User: A cysteine sits directly behind the N-terminal methionine at the site on my target, a bacterial hydrogenase formation chaperone of the HypC/HybG/HupF family.

The target sequence: MCIGIPGQIVAREADGSARVDVCGVQRDVNLALVGEASVGQWVLVHVGFAMSVIDEAEARDTLDALQNMFEVEPDVGALLYGEERG

My starting minibinder, 93 residues long: SREVEELRKLLEEHREEMQKVIDNVLKKRNDESRVTFDFKVERIMGTLILWIYFIGESKNLKYAAKDLYDFLKELFEEHPKFSGVDVMIRFRR

The predicted pose of the binder on its target:
């Protein structure tokens, strides 16, 4: 069960795809489902596709909630960060 | 599609329990805010997508989102045909 992650469009490609910054990692994202989205706009990214255009305020709320899902329950956070204890 | 309708029906059967998940998070935190949710099921590019919309304002929305997400994980473990469902969380202000 996967969840969509906000990303910001940083460049459009000639083939209709976009370079999207997702939490500091740039990735190629297909824009076919959202049509004309511009550099600077935010999208929910799932499995290489932009699923919806969202505004910056919603993007920040969504990122805050996702960060909490990994940080508020110590067991989940430990699993995500590694088993870093060992 | 048949799977869209089956998933939608499953979620409708659990709507009150899902609302209780939200209410319990707020109650534990002494939060009297009114927070509800809605959902939509659709198939996009061959994948079942579950959209969850949180409605209302609260500083504790992120905790409600987490607990509801965990509830859905457990629900889908009991219904393996929906293990491939992906969740999109939205917030409406």
């Amino acid at each position: 069960m996967c969840i969509g992650i906000p990303g910001q469009i940083v460049a459009r490609e000639a083939d209709g795809s976009a370079r999207v910054d997702v939490c500091g990692v740039q990735r190629d994202v297909n824009l076919a489902l959202v049509g004309e989205a511009s550099v600077g706009q935010w999208v929910l990214v799932h499995v290489g596709f932009a699923m919806s255009v969202i505004d910056e305020a919603e993007a920040r709320d969504t990122l805050d909630a996702l960060q909490n899902m990994f940080e508020v329950e110590p067991d989940v956070g430990a699993l995500l960060y590694g088993e870093e204890r060992g | 599609s048949r799977e869209v309708e089956e998933l939608r029906k499953l979620l409708e059967e659990h709507r009150e329990e899902m609302q209780k998940v939200i209410d319990n998070v707020l109650k534990k935190r002494n939060d009297e805010s009114r927070v509800t949710f809605d959902f939509k099921v659709e198939r996009i590019m061959g994948t079942l997508i579950l959209w969850i919309y949180f409605i209302g304002e609260s500083k504790n929305l992120k905790y409600a989102a987490k607990d509801l997400y965990d509830f859905l994980k457990e629900l889908f473990e009991e219904h393996p045909k929906f293990s491939g469902v992906d969740v999109m969380i939205r917030f409406r202000r």

How do they fit together?

Expert: That cysteine, Cys2, lies in a target loop that pairs backbone to backbone with the binder's third strand. The binder's sheet also covers target His46 and Met51, while its second helix meets the target helix bearing Asp64, Asn68 and Met69. Every structure and binding outcome here comes from computation rather than experiment.

User: The first round is M45G. Binder Met45, in a loop, rests against target Leu33 and Phe49. Does the substitution weaken or strengthen binding?

Expert: Neither; predicted binding is steady, so the starting design stays. Gly45 keeps no lasting hold on the target, which suggests that this hydrophobic loop contact contributes little.

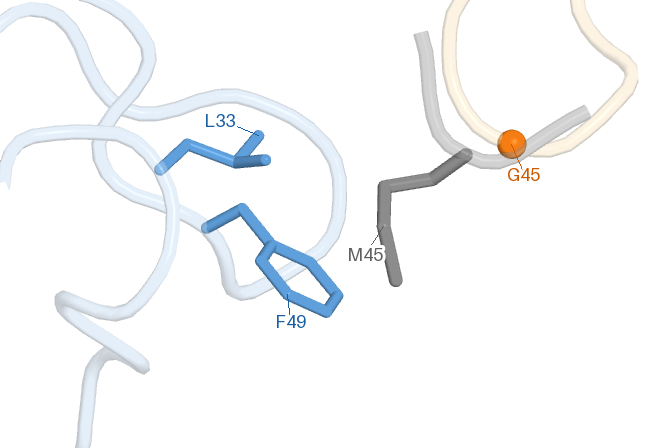
M45G beside target Leu33 and Phe49, with the old side chain gray, the new residue orange and target residues blue. Throughout, dashed lines are the polar contacts of just the one model drawn; the text follows the consensus of the predictions, so the two can differ.

User: Binder Tyr63 lies against target Asn68 and Val72, and binder Arg93 forms a salt bridge with target Asp61. What is the impact of Y63I with R93Y?

Expert: Predicted binding strength is essentially unaffected, and neither is kept. Ile63 only grazes Asn68, and Tyr93 has no stable partner. Binder Arg92 takes over the bridge to Asp61 and meets target Ala57, possibly offsetting the losses.

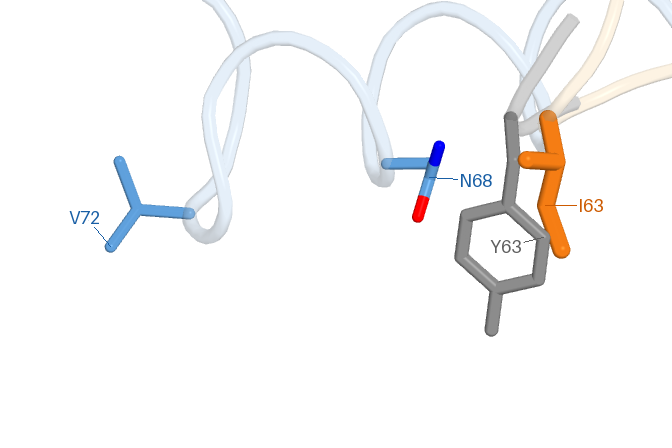
Y63I beside target Asn68 and Val72.

User: Binder Val87, in the third strand, touches target Met1 and makes backbone hydrogen bonds with Cys2 and Gly4. Does V87L weaken the interaction?

Expert: No, the modelled interaction tightens greatly, making this the best design so far. Leu87 retains those contacts and also reaches target Ile3. Its longer hydrophobic side chain probably fills space along the target's N-terminus that valine leaves open.

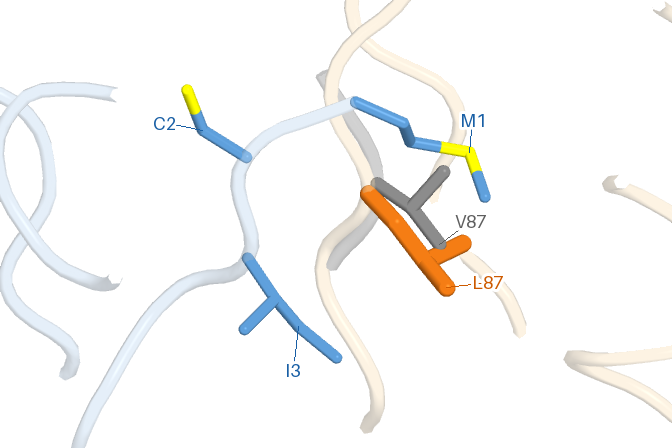
V87L beside target Met1, Cys2 and Ile3.

User: Binder Tyr63 now rests on target Asn68, and Leu87 on target Met1 and Ile3. Does Y63E with L87V improve binding, or is it a liability?

Expert: It's a large predicted liability, so the pair is dropped. Glu63 hardly reaches Asn68, and Val87 loses Ile3. Undoing the previous round's gain could explain the fall, while the glutamate's own effect is not isolated.

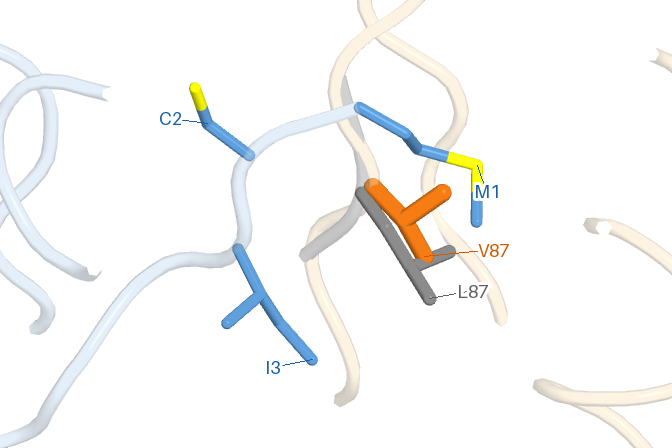
L87V beside target Met1, Cys2 and Ile3.

User: Binder Met88, in the third strand, nestles among target Gly4, Leu44, His46 and Met51. Would ordering M88W give me a better binder than I have now?

Expert: No, a much worse one is predicted, so Met88 stays. Trp88 trades His46 for target Val45. Some contacts appear elsewhere, but binder Asp86 loses its hold on target Cys2, and binder Arg90 leaves target Ile54. The rigid, bulky ring probably unsettles a region where flexible methionine fits.

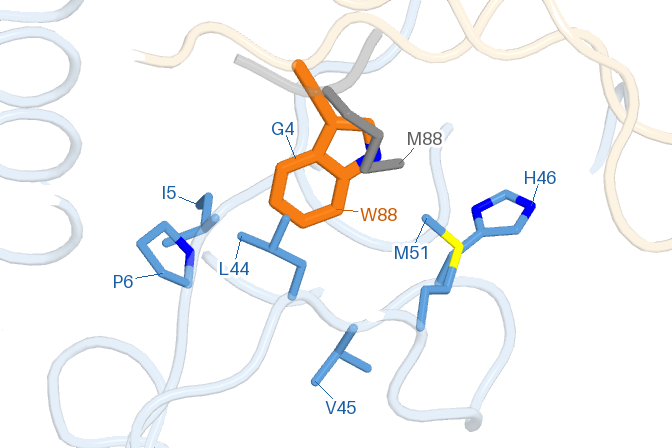
M88W among target Gly4, Ile5, Pro6, Leu44, Val45, His46 and Met51.

User: Binder Tyr69, on the second helix, contacts target Met1, Met69 and Phe70. Where does Y69F land relative to the best design so far?

Expert: On par in the predictions, and tyrosine remains. Phe69 touches the same residues, so the aromatic ring seems to do the work against these nonpolar partners, with little help from the hydroxyl.

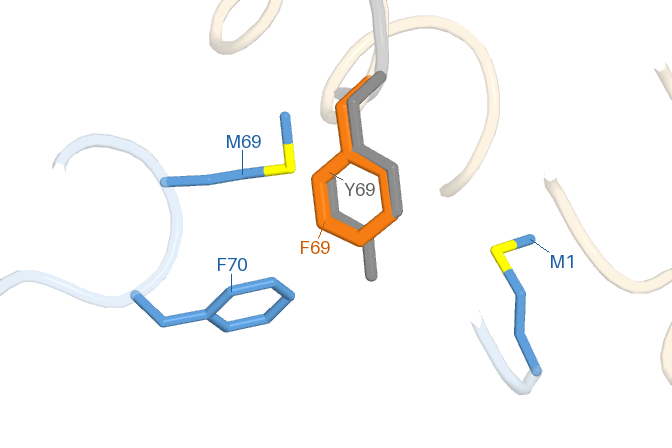
Y69F beside target Met1, Met69 and Phe70.

User: Binder Asp86, in the third strand, lies against target Cys2 and His46, hydrogen bonding to the cysteine's backbone and to the histidine. Does D86N weaken or strengthen binding?

Expert: It sharply weakens predicted binding, so Asp86 is retained. Asn86 holds on to His46 but loses Cys2. Although similar in size, asparagine replaces a charged oxygen with a hydrogen bond donor, which likely makes it a poorer partner for the backbone at the target's N-terminus.

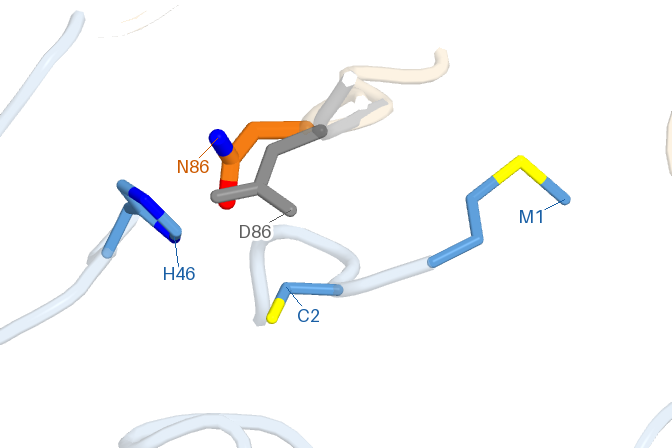
D86N beside target Met1, Cys2 and His46.

User: Farther along that strand, binder Ile89 leans on target Ile3. How does I89L affect binding strength?

Expert: Computed binding strength increases, and Leu89 joins Leu87 in the best design so far. Its partner is still Ile3, so the contacts alone don't explain the gain. Leucine branches farther from the backbone and may simply fit more comfortably.

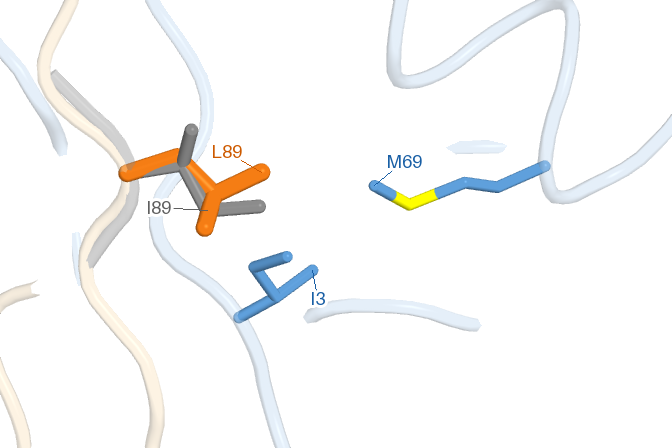
I89L beside target Ile3 and Met69.

User: Binder Glu57 sits in a loop with no lasting target contact. Does E57R weaken the interaction?

Expert: No, the predicted interaction is essentially unaffected, and the substitution is left out. Arg57 finds no partner either, so the reversed charge is probably too distant to matter.

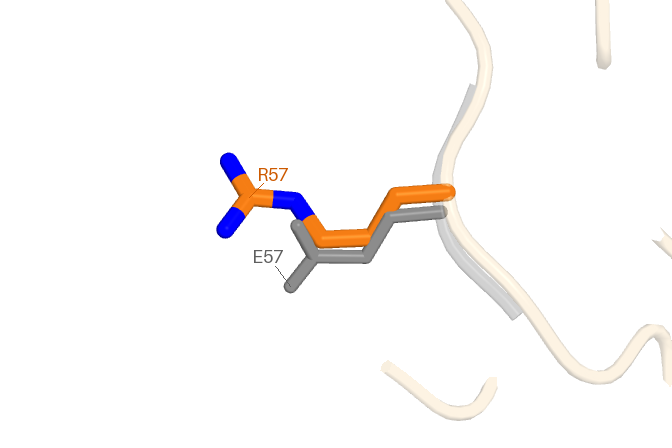
E57R, with no target residue near enough to draw.

User: Binder Lys66, on the second helix, lies against target Met69. Is K66V an improvement or a liability?

Expert: It's a predicted liability, and Lys66 stays. Val66 touches target Asn68, Met69 and Val72, and binder Lys73 gains a salt bridge to target Glu73, but binder Tyr69 loses target Phe70. That loss, or valine's low preference for helices, may outweigh the additions. Touching more residues need not mean fitting better.

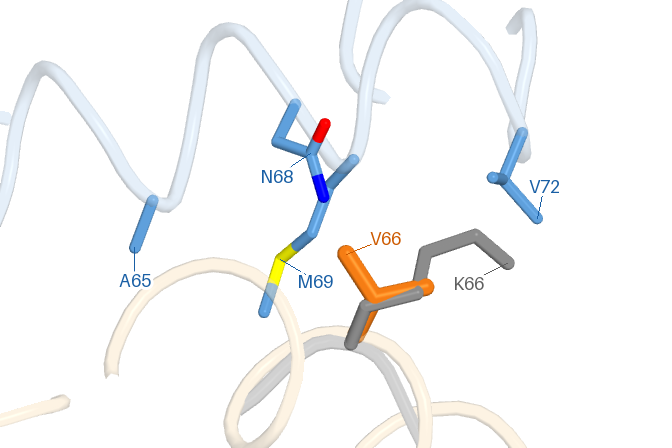
K66V beside target Ala65, Asn68, Met69 and Val72.

User: On the same helix, binder Lys62 forms a salt bridge with target Asp64, touches target Ala65 and Asn68, and has a backbone hydrogen bond with the latter. Would ordering K62E give me a better binder?

Expert: No, it is expected to be far worse, so lysine is kept. Glu62 preserves the Ala65 and Asn68 contacts but loses Asp64. Replacing an attractive charge pair with neighbouring negative charges is the likely cause.

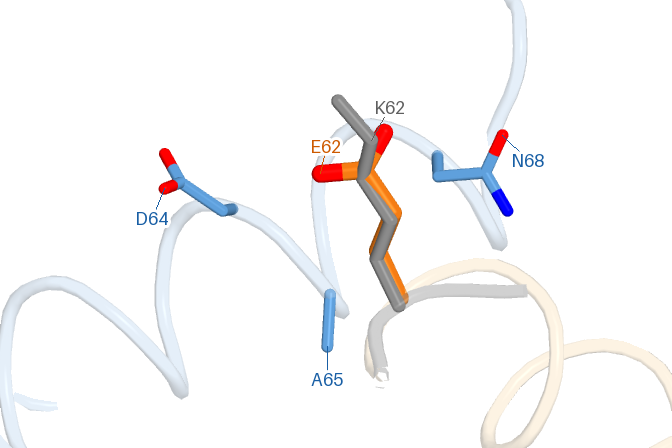
K62E beside target Asp64, Ala65 and Asn68.

User: Binder Met45 currently touches target Phe49, while Asp86 hydrogen bonds to target Cys2 and His46. Where does M45G with D86L land against the best design so far?

Expert: Far below it in predicted binding, and neither carries forward. Gly45 loses contact. Leu86 touches target Cys2, Ile3 and His46 without the hydrogen bonds, and binder Met88 leaves His46, though some contacts form elsewhere. Since M45G alone is neutral in the starting design, the missing aspartate is the likelier cause, in agreement with D86N.

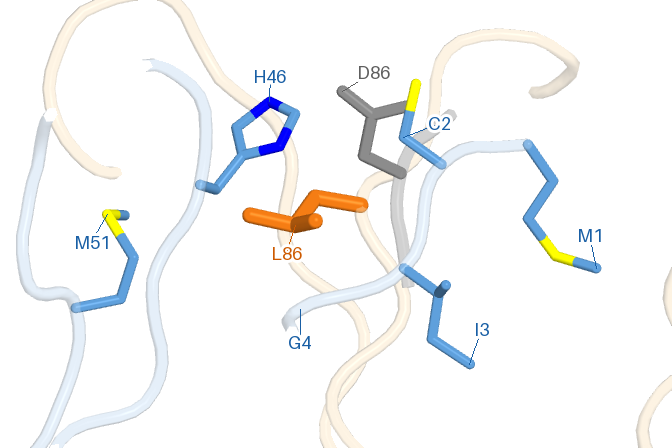
D86L among target Met1, Cys2, Ile3, Gly4, His46 and Met51.

User: Binder Leu87 sits against target Met1 and Ile3, its backbone paired with Cys2 and Gly4. Does L87K weaken or strengthen binding?

Expert: It greatly weakens predicted binding, and leucine stays. The variant has no reliably modelled position on the target, so its contacts are unknown. Burying a charge between nonpolar side chains is costly, and plausibly disrupts the strand pairing.

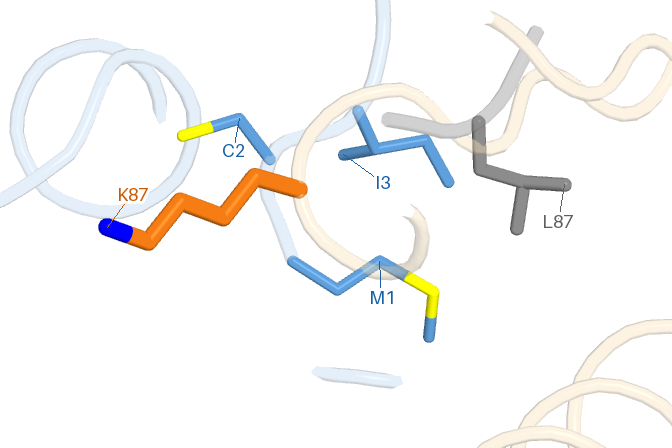
L87K laid onto the earlier design's pose, beside target Met1, Cys2 and Ile3.

User: Binder Asn30 is a loop residue without a stable partner on the target. What does N30E do to binding strength?

Expert: Modelled binding strength is about the same, so Asn30 remains. Glu30 also stays clear of the target, presumably leaving its charge in solvent.

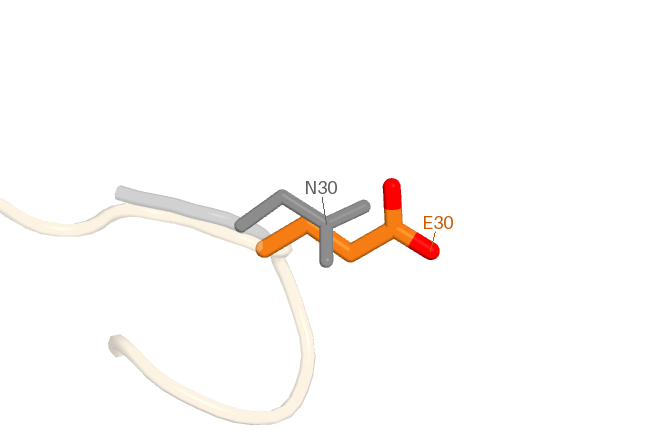
N30E, with no target residue close enough to show.

User: Binder Ala65, on the second helix, just brushes target Ala65 and Met69, while binder Leu87 contacts target Met1 and Ile3. Does A65V with L87V weaken the interaction?

Expert: No, the computed interaction is essentially unchanged, and the pair is not adopted. Val87 again loses Ile3, while binder Val65 settles against target Ala65. Among other shifts, binder Tyr69 trades target Phe70 for Ile3, and binder Phe91 leaves target Ala65. Given valine's earlier disadvantage at 87, the added bulk at 65 may compensate. However, Leu89 is now present too and could also soften the loss.

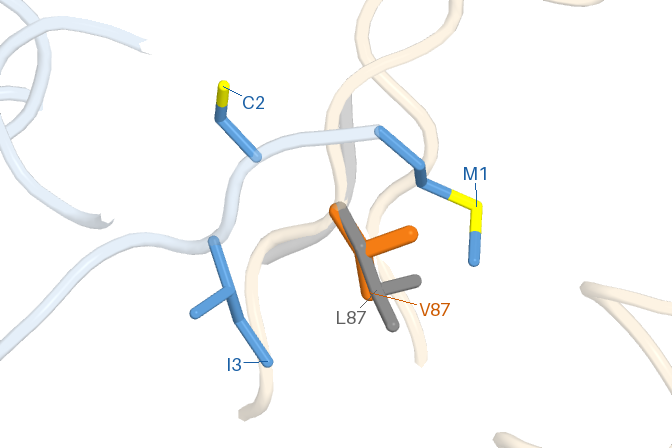
L87V next to target Met1, Cys2 and Ile3.

User: Neither binder Val35, in a loop, nor Phe37, in the first strand, is in steady touch with the target. Does V35I with F37L improve binding, or is it a liability?

Expert: It improves predicted binding, and both enter the best design so far. Neither new residue engages the target, and binder Arg90 loses target Ile54, so the contacts don't explain the result. A change in the binder's internal packing is possible, but neither substitution can be credited alone.

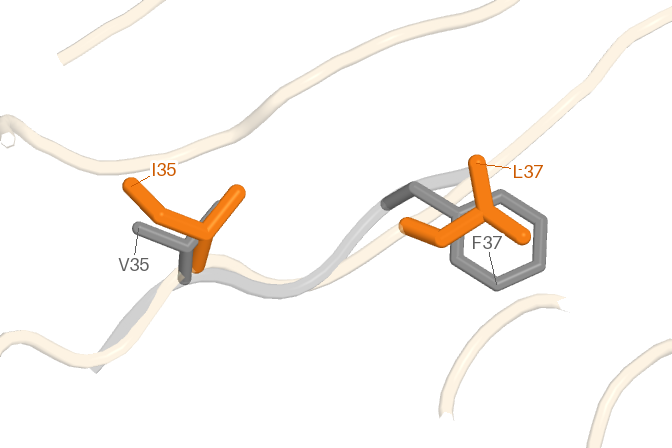
V35I and F37L, with no target residue near enough to draw.

User: Binder Met88 still rests among target Gly4, Leu44, His46 and Met51. Would ordering M88G give me a better binder?

Expert: No, the prediction is a much worse binder, and methionine stays. Gly88 scarcely reaches His46. Binder Trp51 trades target Ser52 for Leu44, and binder Asp86 loses target Cys2, as it does with M88W. Methionine seems to be the size that both fills this space and keeps the nearby aspartate in position.

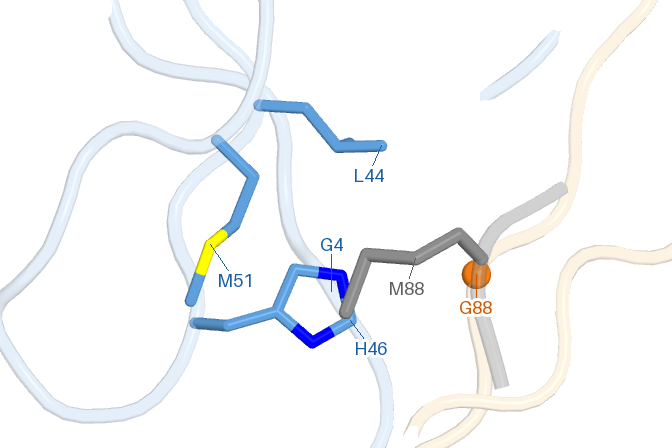
M88G beside target Gly4, Leu44, His46 and Met51.

User: Which design is best overall, and what does this target want from a binder?

Expert: The best carries V35I, F37L, V87L and I89L. It is predicted to bind far better than the start, with a confidently modelled interface.

Its sequence: SREVEELRKLLEEHREEMQKVIDNVLKKRNDESRITLDFKVERIMGTLILWIYFIGESKNLKYAAKDLYDFLKELFEEHPKFSGVDLMLRFRR

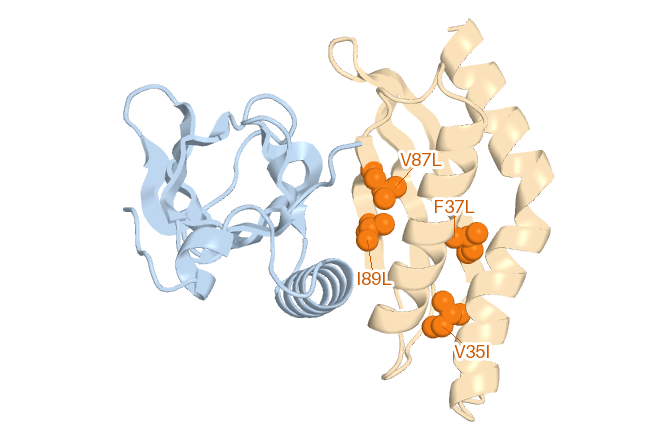
The whole final complex, with the target pale blue, the binder pale orange and side chains that differ from the start as orange spheres.

The predictions favor a binder strand paired with the target's N-terminal loop. On that strand, they prefer aspartate at 86 for hydrogen bonds to target Cys2 and His46, leucines at 87 and 89 against target Ile3, and flexible methionine at 88 against target Gly4, Leu44, His46 and Met51.

On the binder's second helix, they favor positive Lys62 opposite target Asp64 and lysine over valine at 66, while tyrosine and phenylalanine serve equally at 69. Binder Ile35 and Leu37 are favored as a pair without direct target contact. The substitutions tried at binder loop positions 30, 45 and 57 make little difference on their own.

The predictions argue against asparagine or leucine at binder position 86, a charge at 87, a very bulky or absent side chain at 88, and a negative charge at 62.